The surface covered by this nanobody lies on a Cupin domain-containing protein from Rhodobacterales, and it is made almost entirely of loops. One short loop presents an aspartate and a valine between two prolines. A longer stretch near the C-terminus mixes glutamines and acidic residues with an isoleucine and a leucine.

Target sequence: MVETRKFTQSEWERFPDTWRGSLTGARMGTEITLAFYETDEIGIGPVLHTHPYAETFIVLDGNGRYQVGDQVIDATAGDVLIGPPDVPHKFWNLGPGRLRTVDVHHSPEWIQQDLETRD

Starting nanobody: EVQLVESGGGLVQPGRSLTLSCAASGFTSPANIMGWYRQAPGKQRELVAAITRRATMYADSVKGRFTISRDNAKNSIYLQMNSLRPEDTALYYCAAYDNSLSRRPDYWGQGTQVTVSS

Nothing here is measured: structures and binding effects alike are computational predictions. Residues are numbered sequentially along each chain, without an antibody numbering scheme.

In the starting model, the binder's CDR2 covers the target loop from P85 to P88. CDR3 lies along target I111 to L115, and the binder's framework residues Y37 and L47 also reach L115. Each variant is made from the best design so far, called the template, and is compared with it.

Consider M57S first: the prediction is reduced binding. In CDR2, binder M57 rests against target L48, G69 and P88, a largely nonpolar patch that suits a long, flexible side chain. The variant cannot be placed reliably on the target, but serine is probably too short and polar to cover that patch.

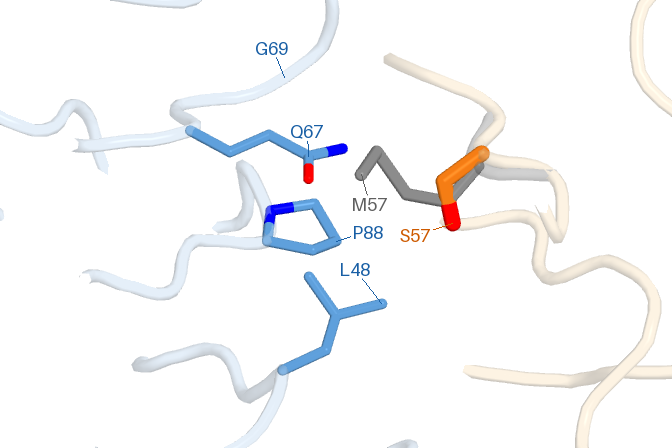
M57S laid onto the template's pose, with the old side chain in gray, the new one in orange and target L48, Q67, G69 and P88 in blue. Throughout, dashed lines are the polar contacts of just the one model drawn; the text follows the consensus of the predictions, so the two can differ.

The Y97V variant is expected to lose affinity for the target. Binder Y97, in CDR3, lies against target Q113 and L115 and forms a hydrogen bond with the backbone of D114. No trustworthy pose emerges with valine, whose small side chain cannot form that bond and presumably covers much less of the surface.

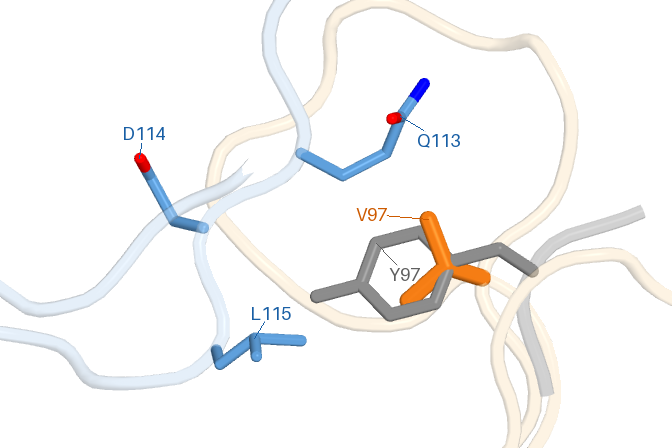
Y97V superimposed on the template's pose, beside target Q113, D114 and L115.

With Y97W, the modelled complex seems more tightly bound. Tryptophan keeps the contacts with target Q113 and L115 but gives up the hydrogen bond to D114. Elsewhere, binder R103 gains packing against target D114, while binder L47 loses contact with target L115. Taken with the valine result, this suggests that a broad aromatic surface matters more here than the hydrogen bond. Y97W enters the template.

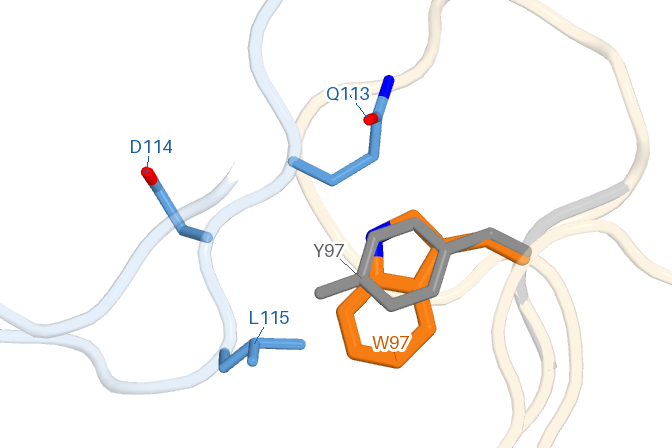
Y97W with target Q113, D114 and L115.

Applied to the template, T52A is predicted to disfavor binding strongly. Binder T52, in CDR2, forms a hydrogen bond with the backbone of target D86 and touches P88. Alanine lacks both the hydroxyl and the branching methyl group, so it probably gives up both interactions, although the model is too uncertain to show this.

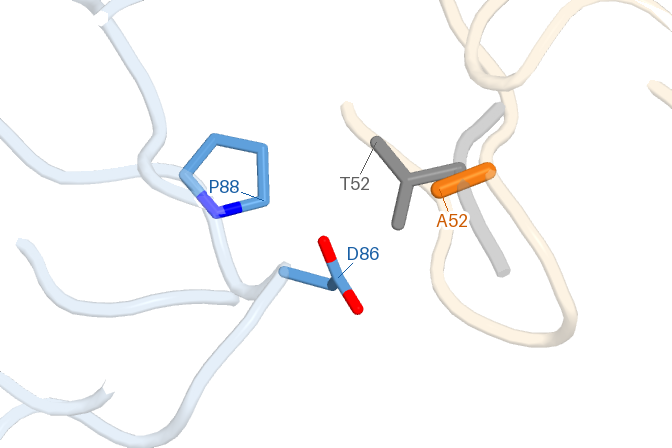
T52A laid onto the template's pose, near target D86 and P88.

For variant T52M, the prediction is a large loss of affinity. Methionine offers more nonpolar surface than threonine but has no hydroxyl for the backbone of target D86, and the variant finds no convincing pose. Extra bulk apparently cannot replace the hydrogen bond, and it may crowd the loop.

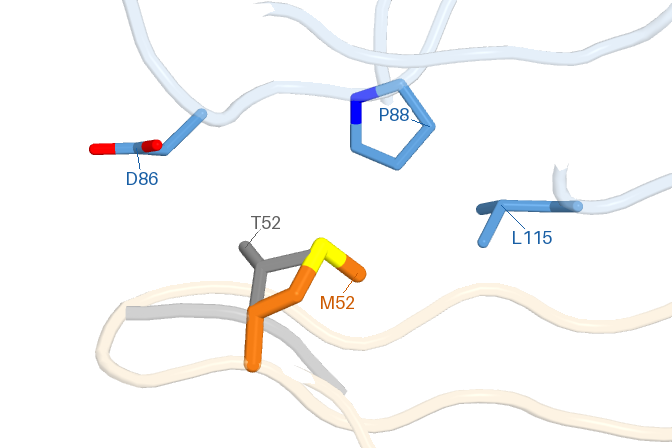
T52M with target D86, P88 and L115.

Next consider M57E, which is predicted to reduce binding greatly. Glutamate is nearly as long as methionine, but it would bring a negative charge to target L48, G69 and P88. Without a dependable pose, the cost of burying that charge is only a likely explanation. Both serine and glutamate point to a preference for a hydrophobic side chain.

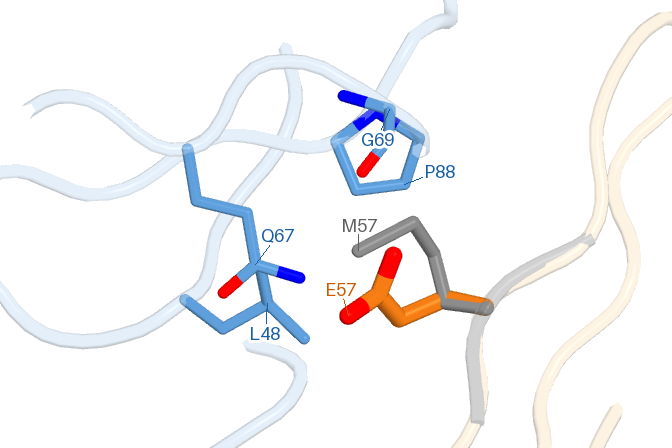
M57E superimposed on the template's pose, among target L48, Q67, G69 and P88.

The R53K variant is expected to keep about the affinity of the template. In the template, binder R53 of CDR2 forms a salt bridge with target D86. Lysine still touches D86, though without a modelled salt bridge, and keeping a positive charge nearby may be enough. The template retains arginine.

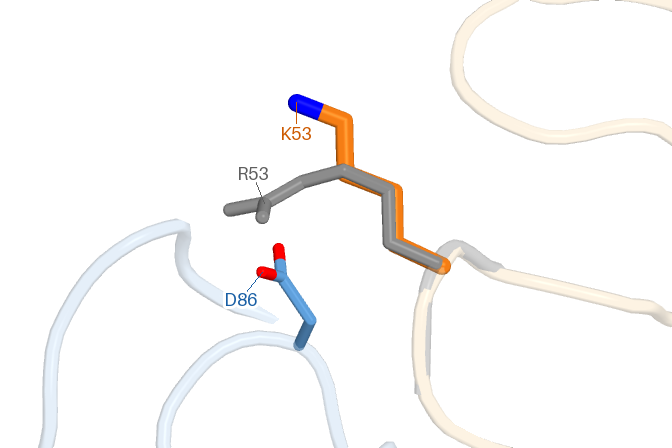
R53K beside target D86.

With R103Y, the modelled complex seems far more loosely bound. Binder R103, in CDR3, lies against target Q112 and D114, and it holds D114 through both a salt bridge and a hydrogen bond between the backbones. The tyrosine variant has no reliable placement. Its neutral ring cannot pair with the aspartate's charge, which is a plausible cause.

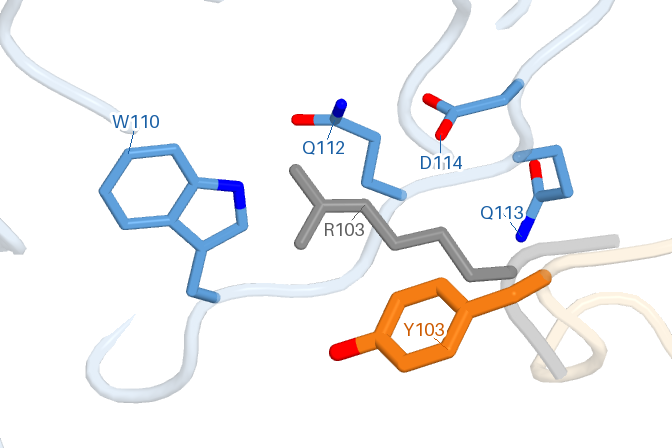
R103Y with target W110, Q112, Q113 and D114.

Introduced into the template, T52P strongly disfavors predicted binding. Proline removes the hydroxyl available to the backbone of target D86, and its rigid ring may also distort CDR2. The new contacts are uncertain, but alanine, methionine and proline all lack that hydroxyl, so its loss is the simplest shared explanation.

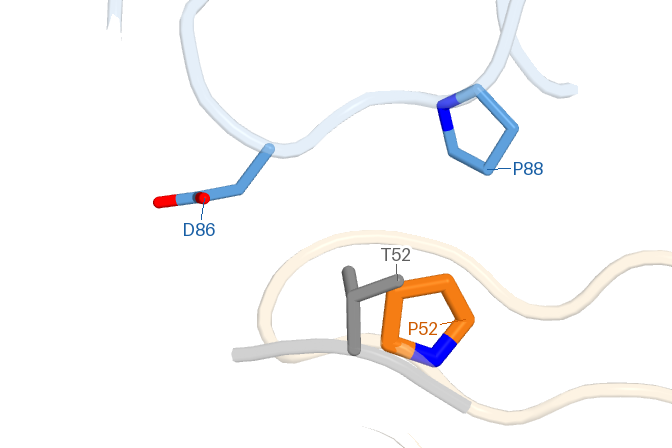
T52P near target D86 and P88.

Variant R103N gives a large drop in predicted affinity. Asparagine can form hydrogen bonds, but it is shorter than arginine and cannot make the salt bridge to target D114. The model settles on no clear pose, and polarity alone appears insufficient here.

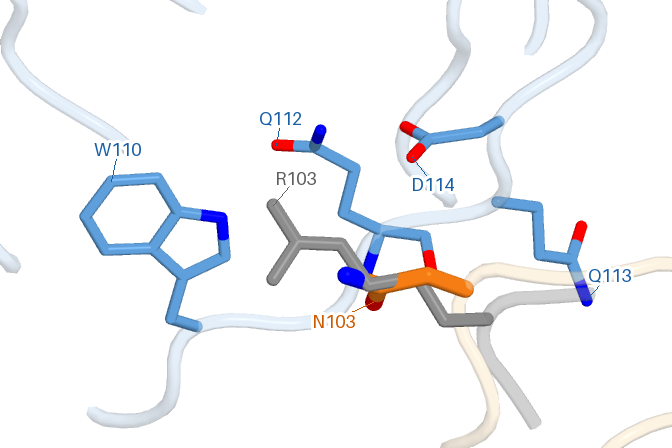
R103N with target W110, Q112, Q113 and D114.

Turning to R54Y, the prediction is weaker binding. Binder R54, in CDR2, leans on target P85 and D86 without forming a salt bridge. Tyrosine keeps only the contact with D86. Its large, rigid ring may fit this edge of the loop poorly.

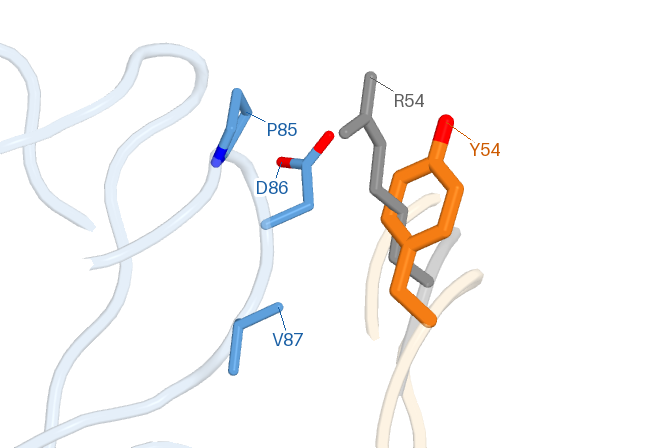
R54Y beside target P85, D86 and V87.

The R103L variant is expected to lose much of its affinity. Leucine could imitate the hydrocarbon portion of arginine along target Q112, but it offers nothing to the carboxylate of target D114. No credible pose is obtained, so the missing charge remains an inferred cause.

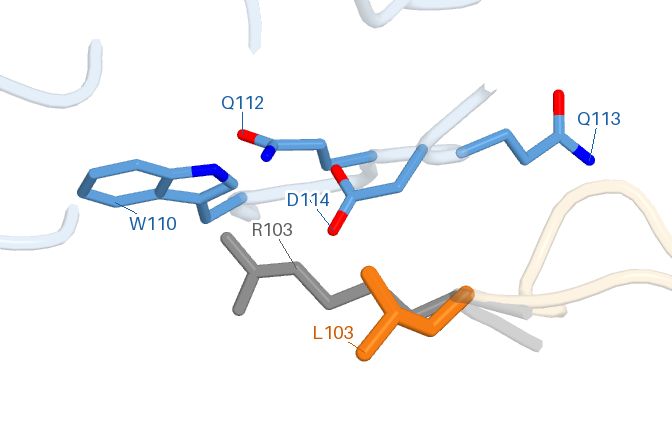
R103L with target W110, Q112, Q113 and D114.

With R103H, the computed complex seems much more loosely held. Histidine is shorter than arginine and mostly uncharged at neutral pH, so it is unlikely to reproduce the salt bridge to target D114. Its own contacts cannot be assigned with confidence.

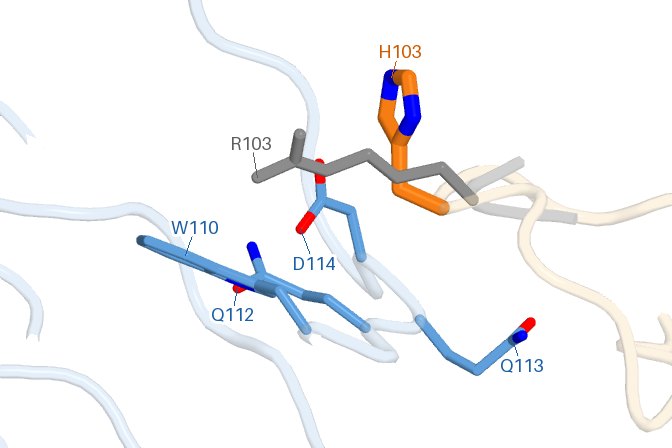
R103H with target W110, Q112, Q113 and D114.

Applied to the template, R54V is predicted to favor binding. Valine keeps the contact with target D86 and loses the one with P85, just as tyrosine does, so the contacts do not explain their opposite outcomes. A compact, branched side chain may simply suit the shape of CDR2 better. R54V joins Y97W in the template.

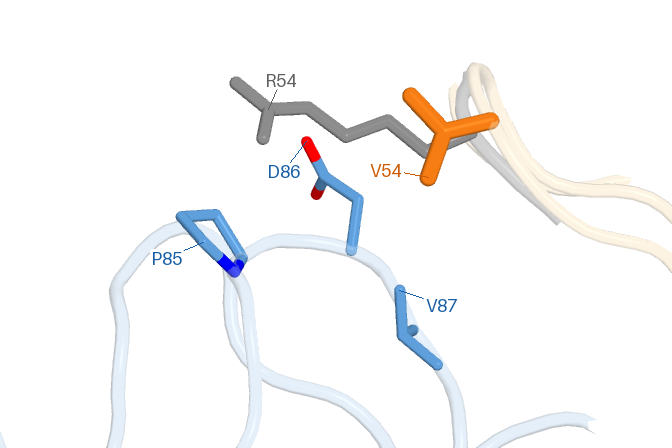
R54V beside target P85, D86 and V87.

Variant N32Y gives a gain in predicted affinity. Binder N32, in CDR1, has no consistent contact with the target. Tyrosine reaches far enough to form a hydrogen bond with target D86 and to rest against Q113, while binder S100 gains a contact with target P52. The benefit plausibly comes from one side chain joining the two main target segments. N32Y is carried forward.

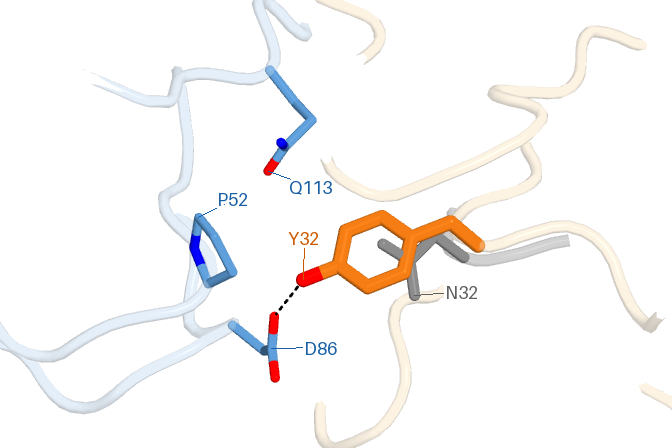
N32Y with target P52, D86 and Q113.

Now take R53S, for which the prediction is reduced binding. The arginine's salt bridge to target D86 disappears, and serine only grazes that residue. Since lysine is tolerated in an earlier template, the position seems to call for a long, positively charged side chain. R53 stays.

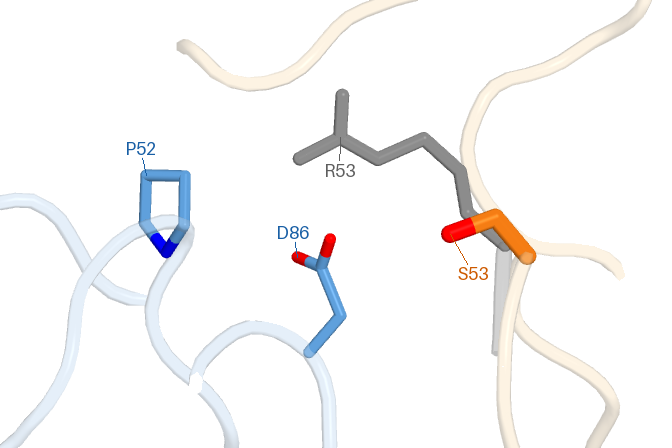
R53S near target P52 and D86.

Made from the current template, the R103Y variant is expected to lose a great deal of affinity. Here the new contacts can be read. Tyrosine preserves the packing against target Q112 and D114 and the bond between the backbones, but an ordinary hydrogen bond to D114 replaces the salt bridge. Binder A50 also loses contact with target L115. So large a loss with so much preserved supports the inference that the charge pair matters, and the template keeps R103.

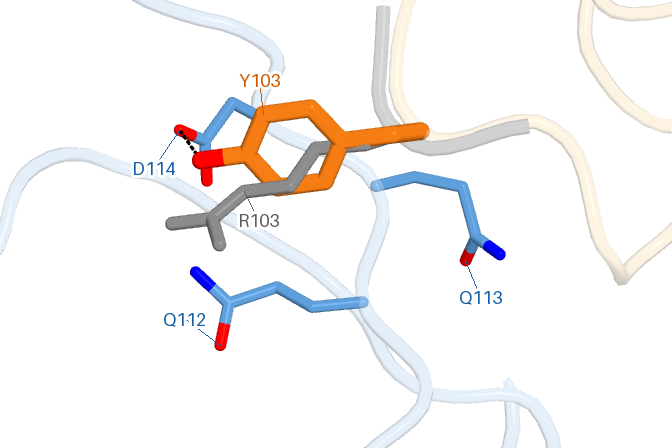
R103Y with target Q112, Q113 and D114.

The best design overall carries N32Y, R54V and Y97W. It is predicted to bind far better than the starting nanobody, and its interface is modelled with confidence.

Final nanobody: EVQLVESGGGLVQPGRSLTLSCAASGFTSPAYIMGWYRQAPGKQRELVAAITRVATMYADSVKGRFTISRDNAKNSIYLQMNSLRPEDTALYYCAAWDNSLSRRPDYWGQGTQVTVSS

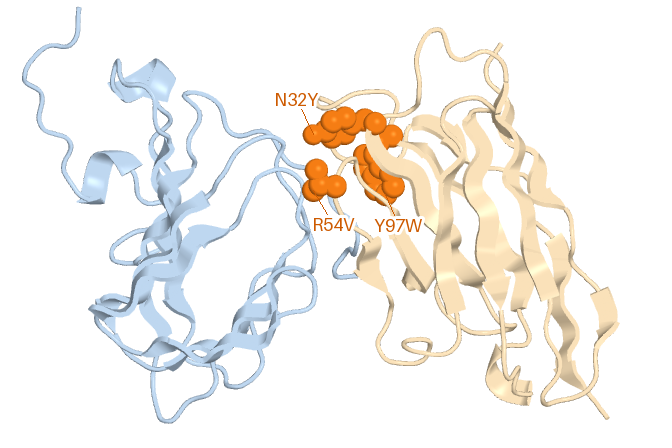
The whole final complex, with the target in pale blue, the binder in pale orange and the side chains introduced by N32Y, R54V and Y97W as orange spheres.

The predictions favor a binder that meets target D86 and D114 with positive charges and covers the nonpolar surface near them. Along the target's C-terminal stretch, they favor arginine at binder position 103, paired with target D114, and a large aromatic at binder position 97, lying over target Q113 and L115. Tryptophan is the best of those tried there.

Around target D86, the preferred binder residues are threonine at 52 for the bond to the target backbone, arginine or lysine at 53, a compact valine at 54, and a tyrosine at 32 that also reaches target Q113. Binder position 57 does best with hydrophobic methionine against target L48, G69 and P88.

The changes to avoid in the binder, according to the predictions, are neutral side chains at 103, loss of the threonine at 52, polar or acidic residues at 57, small residues at 53 or 97, and tyrosine at 54.